The starting design was a 68-residue minibinder directed at the Co2+/Mg2+ efflux protein ApaG from a Flavobacteriales bacterium.

Target sequence: MESLTTEGVEVTVKNNFEEELSDPTKPEFIFSYQISIKNDNNYPIQLLSRKWFVFDSKGDHYEVEGNGVIGKQPKLNPENSHKYESGTSLTSPIGRMRGYYIMENMISKEKFKVYIPEFDLIAPFVLN

Starting design: MLTPRAERSVRRLAAAILRRRLRERGDDRPPTAEEVAALLRTAGVQPDADGEPWHAEFSEEAIEEILR

The two are predicted to dock like this:
């Protein structure tokens, strides 16, 4: 579990290797992760968009970008959290993710980046 | 846009998420096919070009609504 706070917004990530869904012979390695975003500011914010950088140990780099999360732009009042589940596939048992959200201060209308903690996607059998 | 292989994998992930959430609620039943289909209808899935990995996002609200 990794956590990072940017401008009063805490992003927490917990990831898992989905062994039963994965197949090394294809190859296909599936990872799930739970994201929690908490607003520790005293003003409301809105999540406008996100961008993910997915790195595969074979040197591949993939980008995921779009408005909102799941086509929604949640509003977060002070002390509120937004959570969602996610997953991705890799063709290697080792990878890494990083990224950011674009948030808006709903009072000032200023936009700012909120970073996710960089996290590793490692199938446990690689650590043996 | 998604290949049939990727579609099956995303569906299996959705089922795994719902199963975990049911277990967290003290339910040991598997999710139903209708519950899995409902989650998939609200999911954000971004396929890449052929041969690239997929990325899927599932809302907490949708999961809670389906399992309510």
């Amino acid at each position: 579990m990794e956590s990072l706070t940017t401008e009063g917004v805490e992003v927490t990530v917990k990831n898992n290797f989905e062994e039963e869904l994965s197949d090394p012979t294809k190859p296909e390695f599936i990872f799930s992760y739970q994201i929690s975003i908490k607003n520790d500011n005293n003003y409301p914010i809105q999540l406008l968009s996100r961008k993910w950088f997915v790195f595969d140990s074979k040197g591949d780099h993939y980008e995921v970008e779009g408005n909102g999360v799941i086509g929604k732009q949640p509003k977060l009042n002070p002390e509120n959290s937004h959570k969602y589940e996610s997953g991705t596939s890799l063709t290697s048992p080792i990878g890494r993710m990083r990224g950011y959200y674009i948030m808006e201060n709903m009072i000032s209308k200023e936009k700012f980046k909120v970073y996710i903690p960089e996290f590793d996607l490692i199938a446990p059998f690689v650590l043996n | 846009m998604l290949t049939p292989r990727a579609e099956r994998s995303v569906r299996r992930l959705a089922a795994a998420i719902l199963r975990r959430r049911l277990r967290e609620r003290g339910d040991d039943r598997p999710p139903t096919a209708e519950e899995v289909a409902a989650l998939l209808r609200t999911a954000g899935v971004q396929p890449d070009a052929d041969g690239e990995p997929w990325h899927a996002e599932f809302s907490e609200e949708a999961i809670e609504e389906i399992l309510r």

All structures and outcomes described here were computed, not measured.

The binder's second strand lay alongside a target strand, with binder Trp54, Ala56 and Phe58 forming backbone hydrogen bonds to target Ser89, Gly87 and Glu85, respectively. Between them, binder His55 rested against target Tyr33 and Val64, and binder Glu57 formed a salt bridge with target Arg50. From the binder's first helix, Ser9 hydrogen-bonded to target Glu28, Leu13 lay against target Leu21 and Gly87, and Arg20 and Arg21 paired with target Glu85. Each new design was made from the best so far, called the working design.

## Design 1

With Glu52Lys, Pro53Val and Glu57Lys, predicted binding roughly matched that of the starting design. Binder Lys57 gave up the salt bridge to target Arg50, placing a like charge beside it, but still lay against target Ile70 and Tyr84. In the binder's loop, Val53 added contact with target Leu90, and Lys52 grazed target Ser89. The loop may have offset the lost bridge, or the bridge may have contributed little. The changes were not kept.

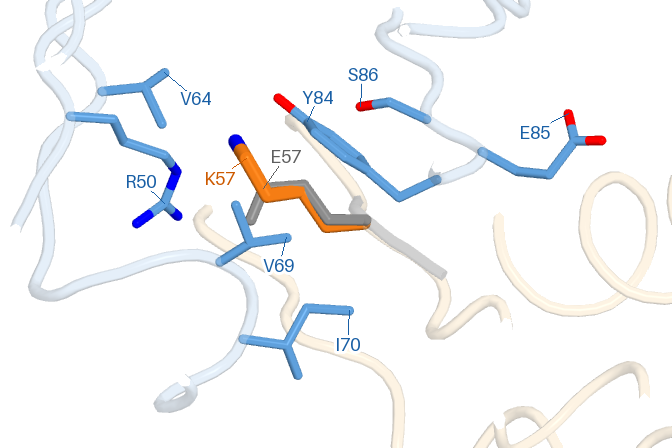
Glu57Lys near target Arg50, Ile70 and Tyr84, with the old side chain in gray, the new one in orange and target residues in blue. In every panel, a dashed line is a polar contact in that particular model; some don't hold up in repeat predictions, and the text doesn't count them.

## Design 2

The Ser9Ile, Trp54Phe and His55Phe variant appeared to have lower predicted affinity than the working design. Binder Ile9 traded a hydrogen bond to target Glu28 for nonpolar contact, and binder Phe55 could not make histidine's hydrogen bonds to target Tyr33 and Ser86. Binder position 54 lost its packing and its backbone pairing with target Ser89. The missing polar contacts plausibly mattered, although no change was tested alone.

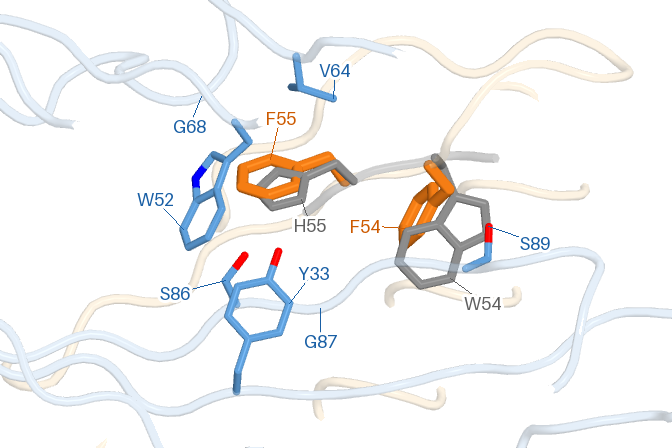
His55Phe and Trp54Phe with target Tyr33, Trp52, Ser86 and Ser89.

## Design 3

Once Glu7Arg and Pro53Ala were introduced, the modelled interaction strengthened. Binder position 7 had no lasting contact with the target before or after, and Ala53 only brushed target Ser89, whereas proline had rested on target Tyr62 and Ser89. These contacts did not explain the gain. Both changes were carried forward.

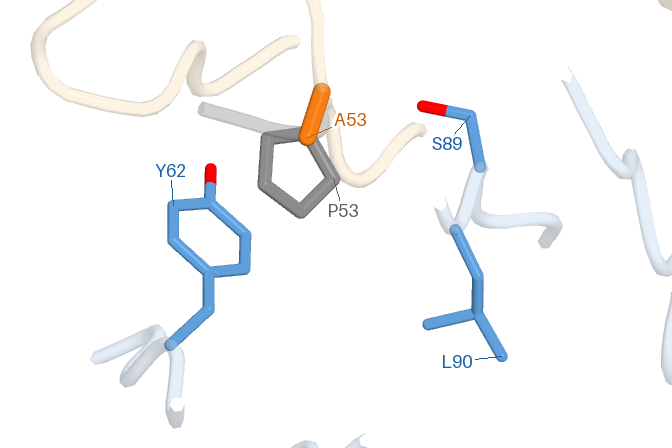
Pro53Ala beside target Tyr62, Ser89 and Leu90.

## Design 4

Gly44Asp and Trp54Phe were tried, and computed binding rose. On the binder's first strand, Asp44 formed a salt bridge with target Arg50, where glycine had only grazed target Ile70. Binder Phe54 lost tryptophan's contact with target Ile30 and Gly87 but this time kept its backbone pairing with target Ser89. The new charge pair was a plausible, though unisolated, source of the gain. Both changes entered the working design.

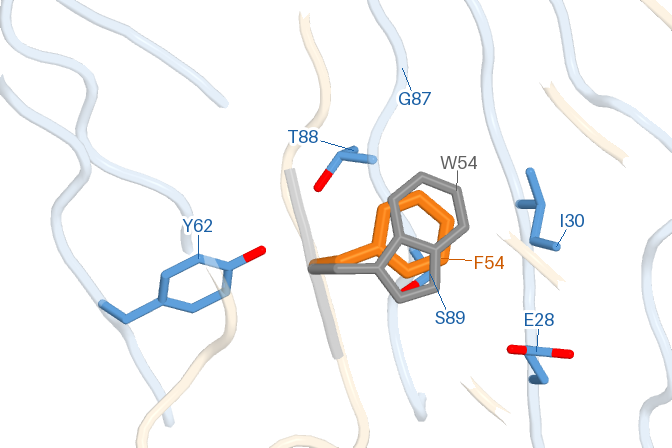
Trp54Phe among target Ile30, Tyr62, Thr88 and Ser89.

## Design 5

When the binder acquired Gln46Asp and Ala53Glu, the complex was predicted to be far less stable. Binder Asp46 exchanged a hydrogen bond to the backbone of target Glu65 for a salt bridge with target Arg50. Binder Glu53 left target Tyr62 and hydrogen-bonded to target Thr91, but approached target Asp56. Repulsion there, or the cost of stripping water from the new carboxylates, may have outweighed the added contacts.

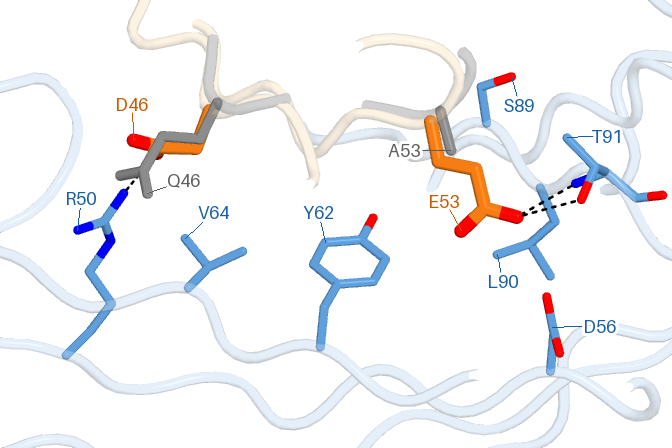
Ala53Glu and Gln46Asp with target Arg50, Asp56, Val64 and Thr91.

## Design 6

By the model's reckoning, the Leu13Ala and Arg20Glu variant was a far weaker binder than the working design. Binder Ala13 scarcely reached target Leu21 and no longer met target Gly87, while the charge reversal at binder position 20 removed a salt bridge to target Glu85. Binder Ile17 and Ile63 also lost contact with that glutamate. The first helix had apparently lost both nonpolar and electrostatic support.

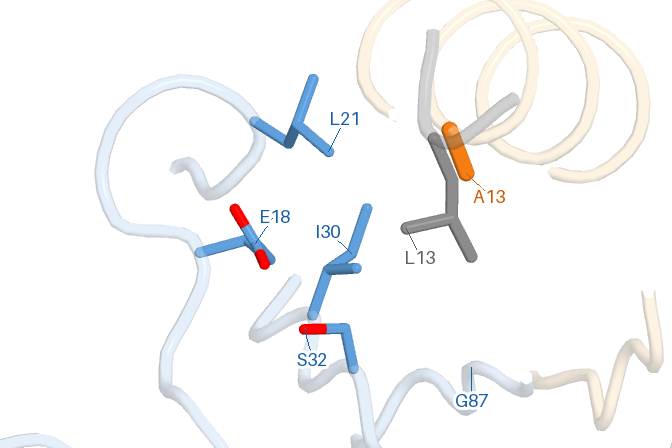
Leu13Ala facing target Leu21, Ile30 and Gly87.

## Design 7

The pair Leu13Arg and Glu52Asp fell far below the working design in predicted binding. The binder could not be placed reliably, so its new contacts were unknown. Binder Glu52 had only skimmed the target, whereas Leu13 had been seated against target Leu21 and Gly87. A long, charged side chain in that nonpolar contact was the likelier cause.

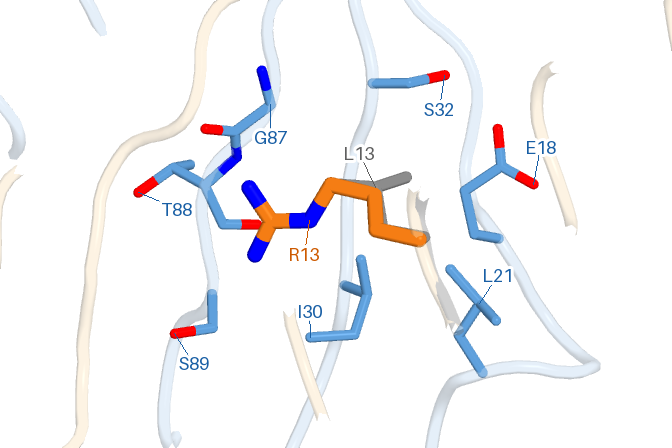
Leu13Arg with target Glu18, Leu21, Ile30 and Gly87.

## Design 8

For the Leu13Asn and Phe54Leu variant, computed affinity was much lower. The polar binder Asn13 still touched target Gly87 but lost target Leu21. Binder Leu54 retained none of phenylalanine's packing or backbone hydrogen bonds at target Thr88 and Ser89. The helix and the end of the paired strand both seemed to have loosened, despite a new salt bridge between binder Arg12 and target Glu28.

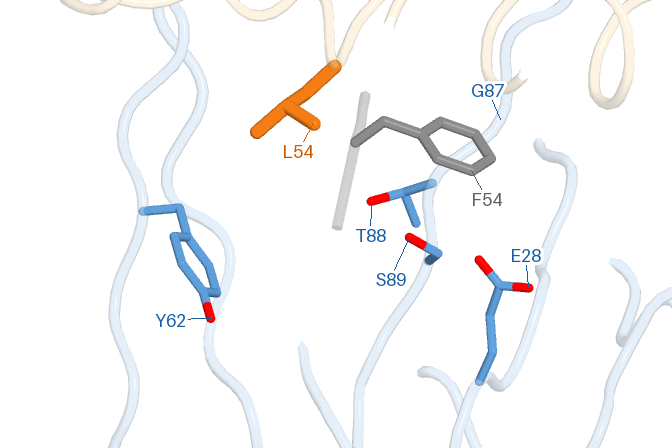
Phe54Leu near target Tyr62, Gly87, Thr88 and Ser89.

## Design 9

Once Ala56Leu and Glu60Asn were in place, the predicted interaction weakened sharply. Binder Leu56 kept the backbone hydrogen bonds and added side-chain contact with target Ser86 and Gly87, but binder Leu13 lost target Gly87 and binder Phe54 lost its packing against target Thr88. Binder Asn60 removed a like charge near target Glu85, which would ordinarily help. Crowding by the larger residue at position 56 was therefore a reasonable inference.

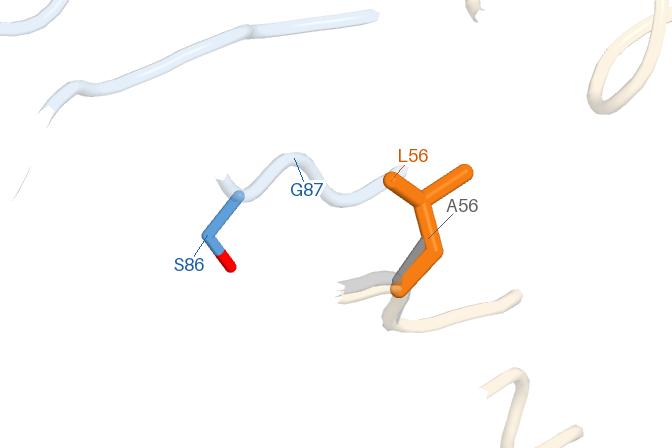
Ala56Leu beside target Ser86 and Gly87.

## Design 10

Glu57Lys and Phe58Lys were tried, and modelled binding dropped steeply. No dependable bound arrangement emerged. The changes removed the carboxylate that had paired with target Arg50 and the ring that had lain against target Glu85. Because Glu57Lys had been tolerated in design 1, suspicion fell on Phe58Lys or the adjacent lysines together, although the surrounding sequence also differed.

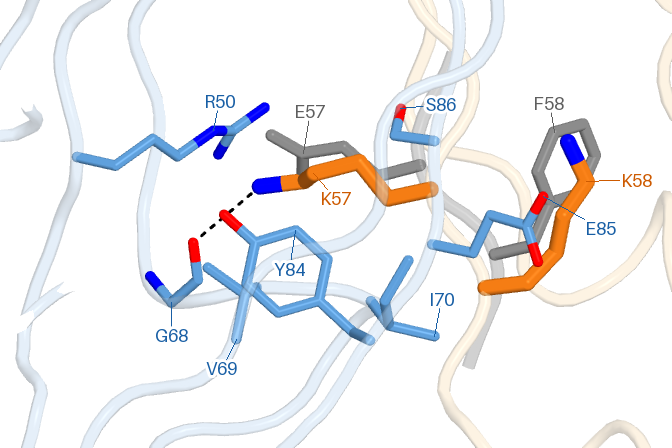
Glu57Lys and Phe58Lys with target Arg50, Ile70, Tyr84 and Glu85.

## Design 11

With Ile17Leu and Phe54Ala in the binder, the complex was expected to be much less stable. Binder Leu17 met target Glu85 as isoleucine had. Binder Ala54 preserved backbone pairing with target Ser89 but lost the packing against target Thr88 and Ser89, and binder Leu13 slipped off target Leu21. This suggested that backbone pairing at position 54 was insufficient without a large side chain.

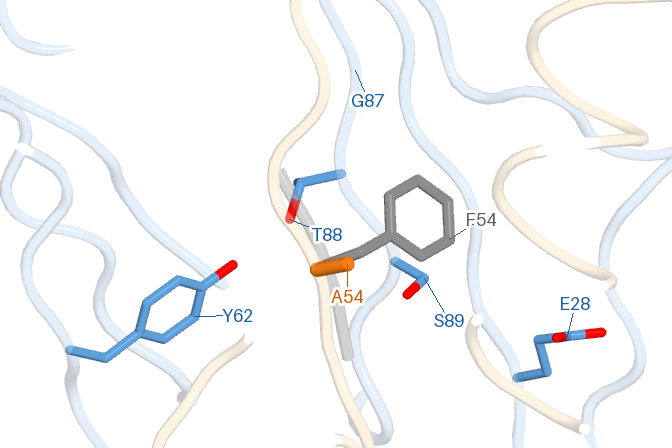
Phe54Ala near target Tyr62, Thr88 and Ser89.

## Design 12

The model rated the Glu52Thr, Ser59Lys and Glu60Arg variant a weaker binder than the working design. Binder Arg60 replaced a like-charge encounter with a salt bridge to target Glu85, but binder Arg21 lost its own bridge to that residue. Binder Lys59 stayed on target Ile70 while bringing positive charge near target Lys72, and binder Thr52 remained peripheral. Competition among arginines and repulsion between lysines may have outweighed a new bridge from binder Glu61 to target Lys72.

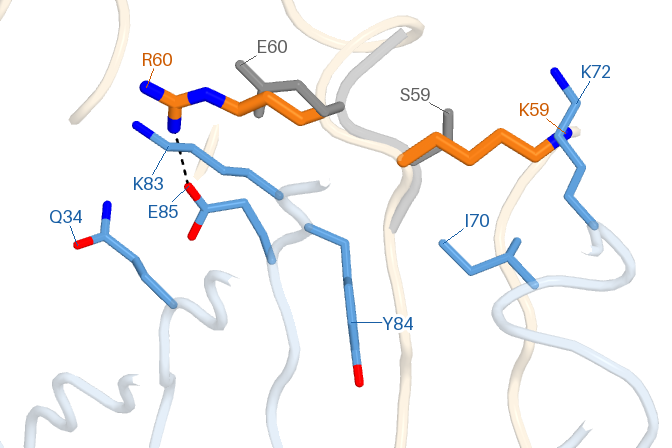
Glu60Arg and Ser59Lys with target Ile70, Lys72, Lys83 and Glu85.

## Design 13

The set Arg12Gln, Ala56Ile and Phe58Gly greatly underperformed the working design in predicted binding. Binder Gln12 lost arginine's hydrogen bonds to the backbone of target Glu20 and Leu21. Strand pairing survived, but binder Gly58 had no side chain to lay against target Glu85. Binder Ile56 pressed on target Gly87, while the neighbouring binder His55 lost packing against target Tyr33 and Trp52. Bulk at position 56 and the missing ring at 58 may both have contributed.

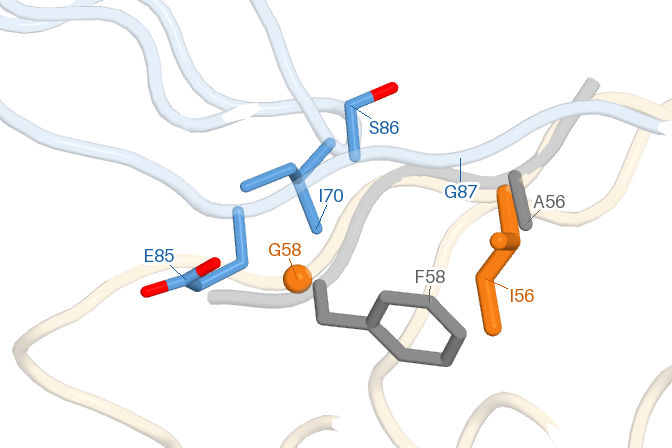
Ala56Ile and Phe58Gly along target Glu85, Ser86 and Gly87.

## Design 14

The Leu13Phe, Phe54Leu and Ile63Val variant showed far lower predicted affinity. Binder Phe13 shifted from target Leu21 toward target Ile30 and Thr88. Binder Leu54 kept its backbone pairing but leaned on target Tyr62 instead of Thr88 and Ser89, and the shorter binder Val63 no longer reached target Glu85. All three positions had stayed hydrophobic, which suggested that shape mattered as well.

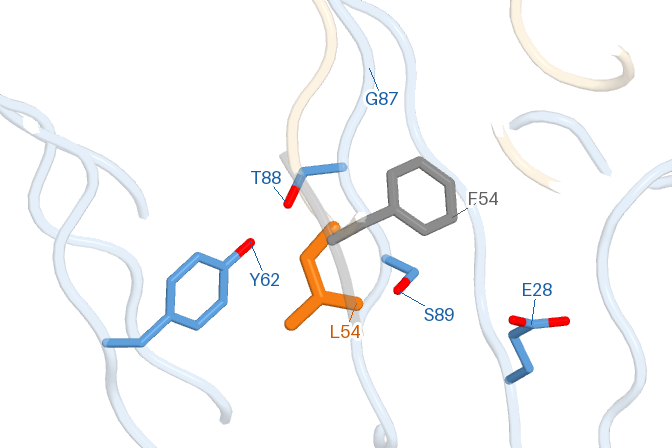
Phe54Leu with target Glu28, Tyr62, Thr88 and Ser89.

## Design 15

After Ser9Trp and Ser59Leu were introduced, the computed interaction weakened greatly. The binder's position on the target was too uncertain to assign contacts. Binder Ser9 had hydrogen-bonded to target Glu28, and binder Ser59 had rested on target Ile70. Tryptophan may have been too large for the space beneath the helix, but an effect of Leu59 could not be excluded.

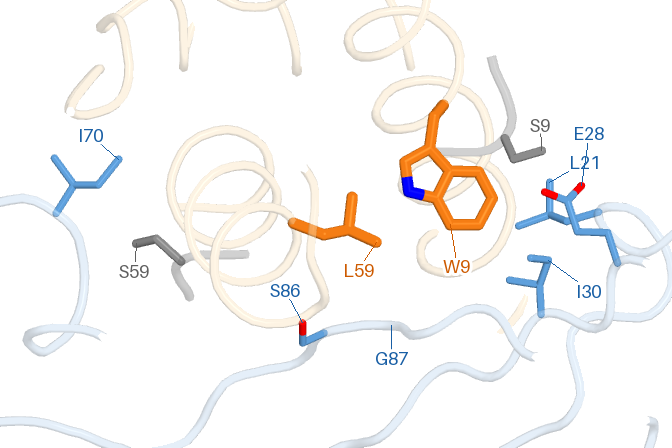
Ser9Trp and Ser59Leu with target Glu28, Ile30 and Ile70.

## Design 16

Arg12Ala, Gln46Ser and Asp48Asn were tried, and predicted binding rose. Binder Asn48 stayed against target Tyr62 and gained a hydrogen bond to target Asp60, a partner better suited to an amide than to another carboxylate. Binder Ala12 and Ser46 gave up hydrogen bonds to the target backbone, although Ser46 still touched target Val64. Those bonds appeared dispensable here, but the gain could not be assigned to one change. All three were carried forward.

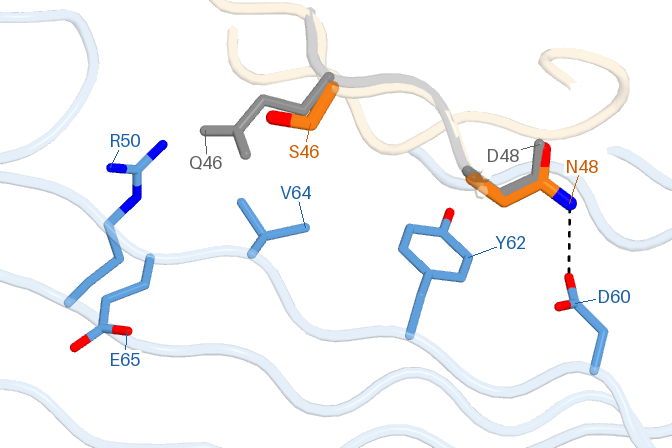
Gln46Ser and Asp48Asn near target Asp60, Tyr62, Val64 and Glu65.

## Design 17

When the binder acquired Ala16Tyr, Phe54Asn and Glu57Asn, the modelled complex became far less stable. Its geometry could not be predicted with confidence. The changes put bulk where binder Ala16 had met target Leu21, removed the ring beside target Ser89 and neutralised a partner of target Arg50. Any of these could have contributed.

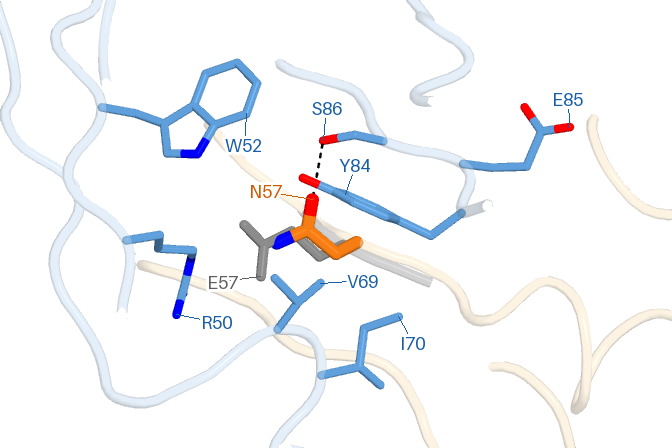
Glu57Asn with target Arg50, Trp52, Ile70 and Tyr84.

## The resulting binder

Design 16 was the best overall, with a confidently modelled interface and far better predicted binding than the start. It carried Glu7Arg, Arg12Ala, Gly44Asp, Gln46Ser, Asp48Asn, Pro53Ala and Trp54Phe.

Final design: MLTPRARRSVRALAAAILRRRLRERGDDRPPTAEEVAALLRTADVSPNADGEAFHAEFSEEAIEEILR

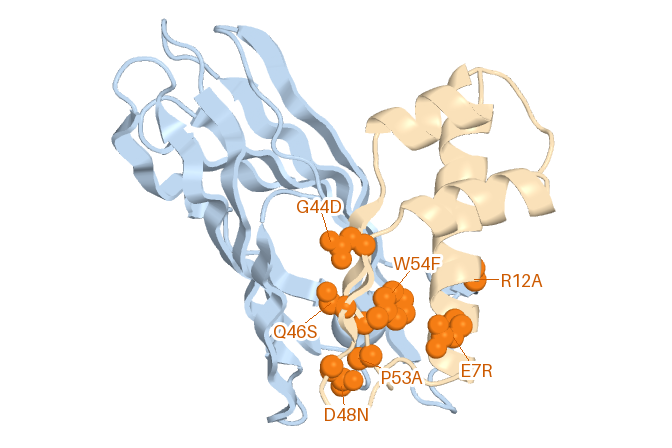
The final complex, with the target in pale blue, the binder in pale orange and side chains that differ from the start as orange spheres.

Because changes always came in groups, preferences at single positions remained inferences. The predictions favored a binder strand paired with target Glu85 through Ser89, bearing aromatic residues at 54 and 58, a hydrogen-bonding histidine at 55 and a small residue at 56. On the binder's first helix, they favored a small polar residue at 9 facing target Glu28, leucine at 13 against target Leu21 and Gly87, and arginines at 20 and 21 beside target Glu85. The best design also offered acidic residues at 44 and 57 to target Arg50, although the charge at 57 was once reversed without net loss, and an amide at 48 to target Asp60.

The predictions disfavored designs that replaced binder Leu13, removed the ring at 54 or 58, or enlarged 9 or 56. New salt bridges did not rescue designs that also placed like charges near target Asp56 or Lys72. What this target appeared to want was complementary polar contacts added around an undisturbed, closely fitted strand and helix.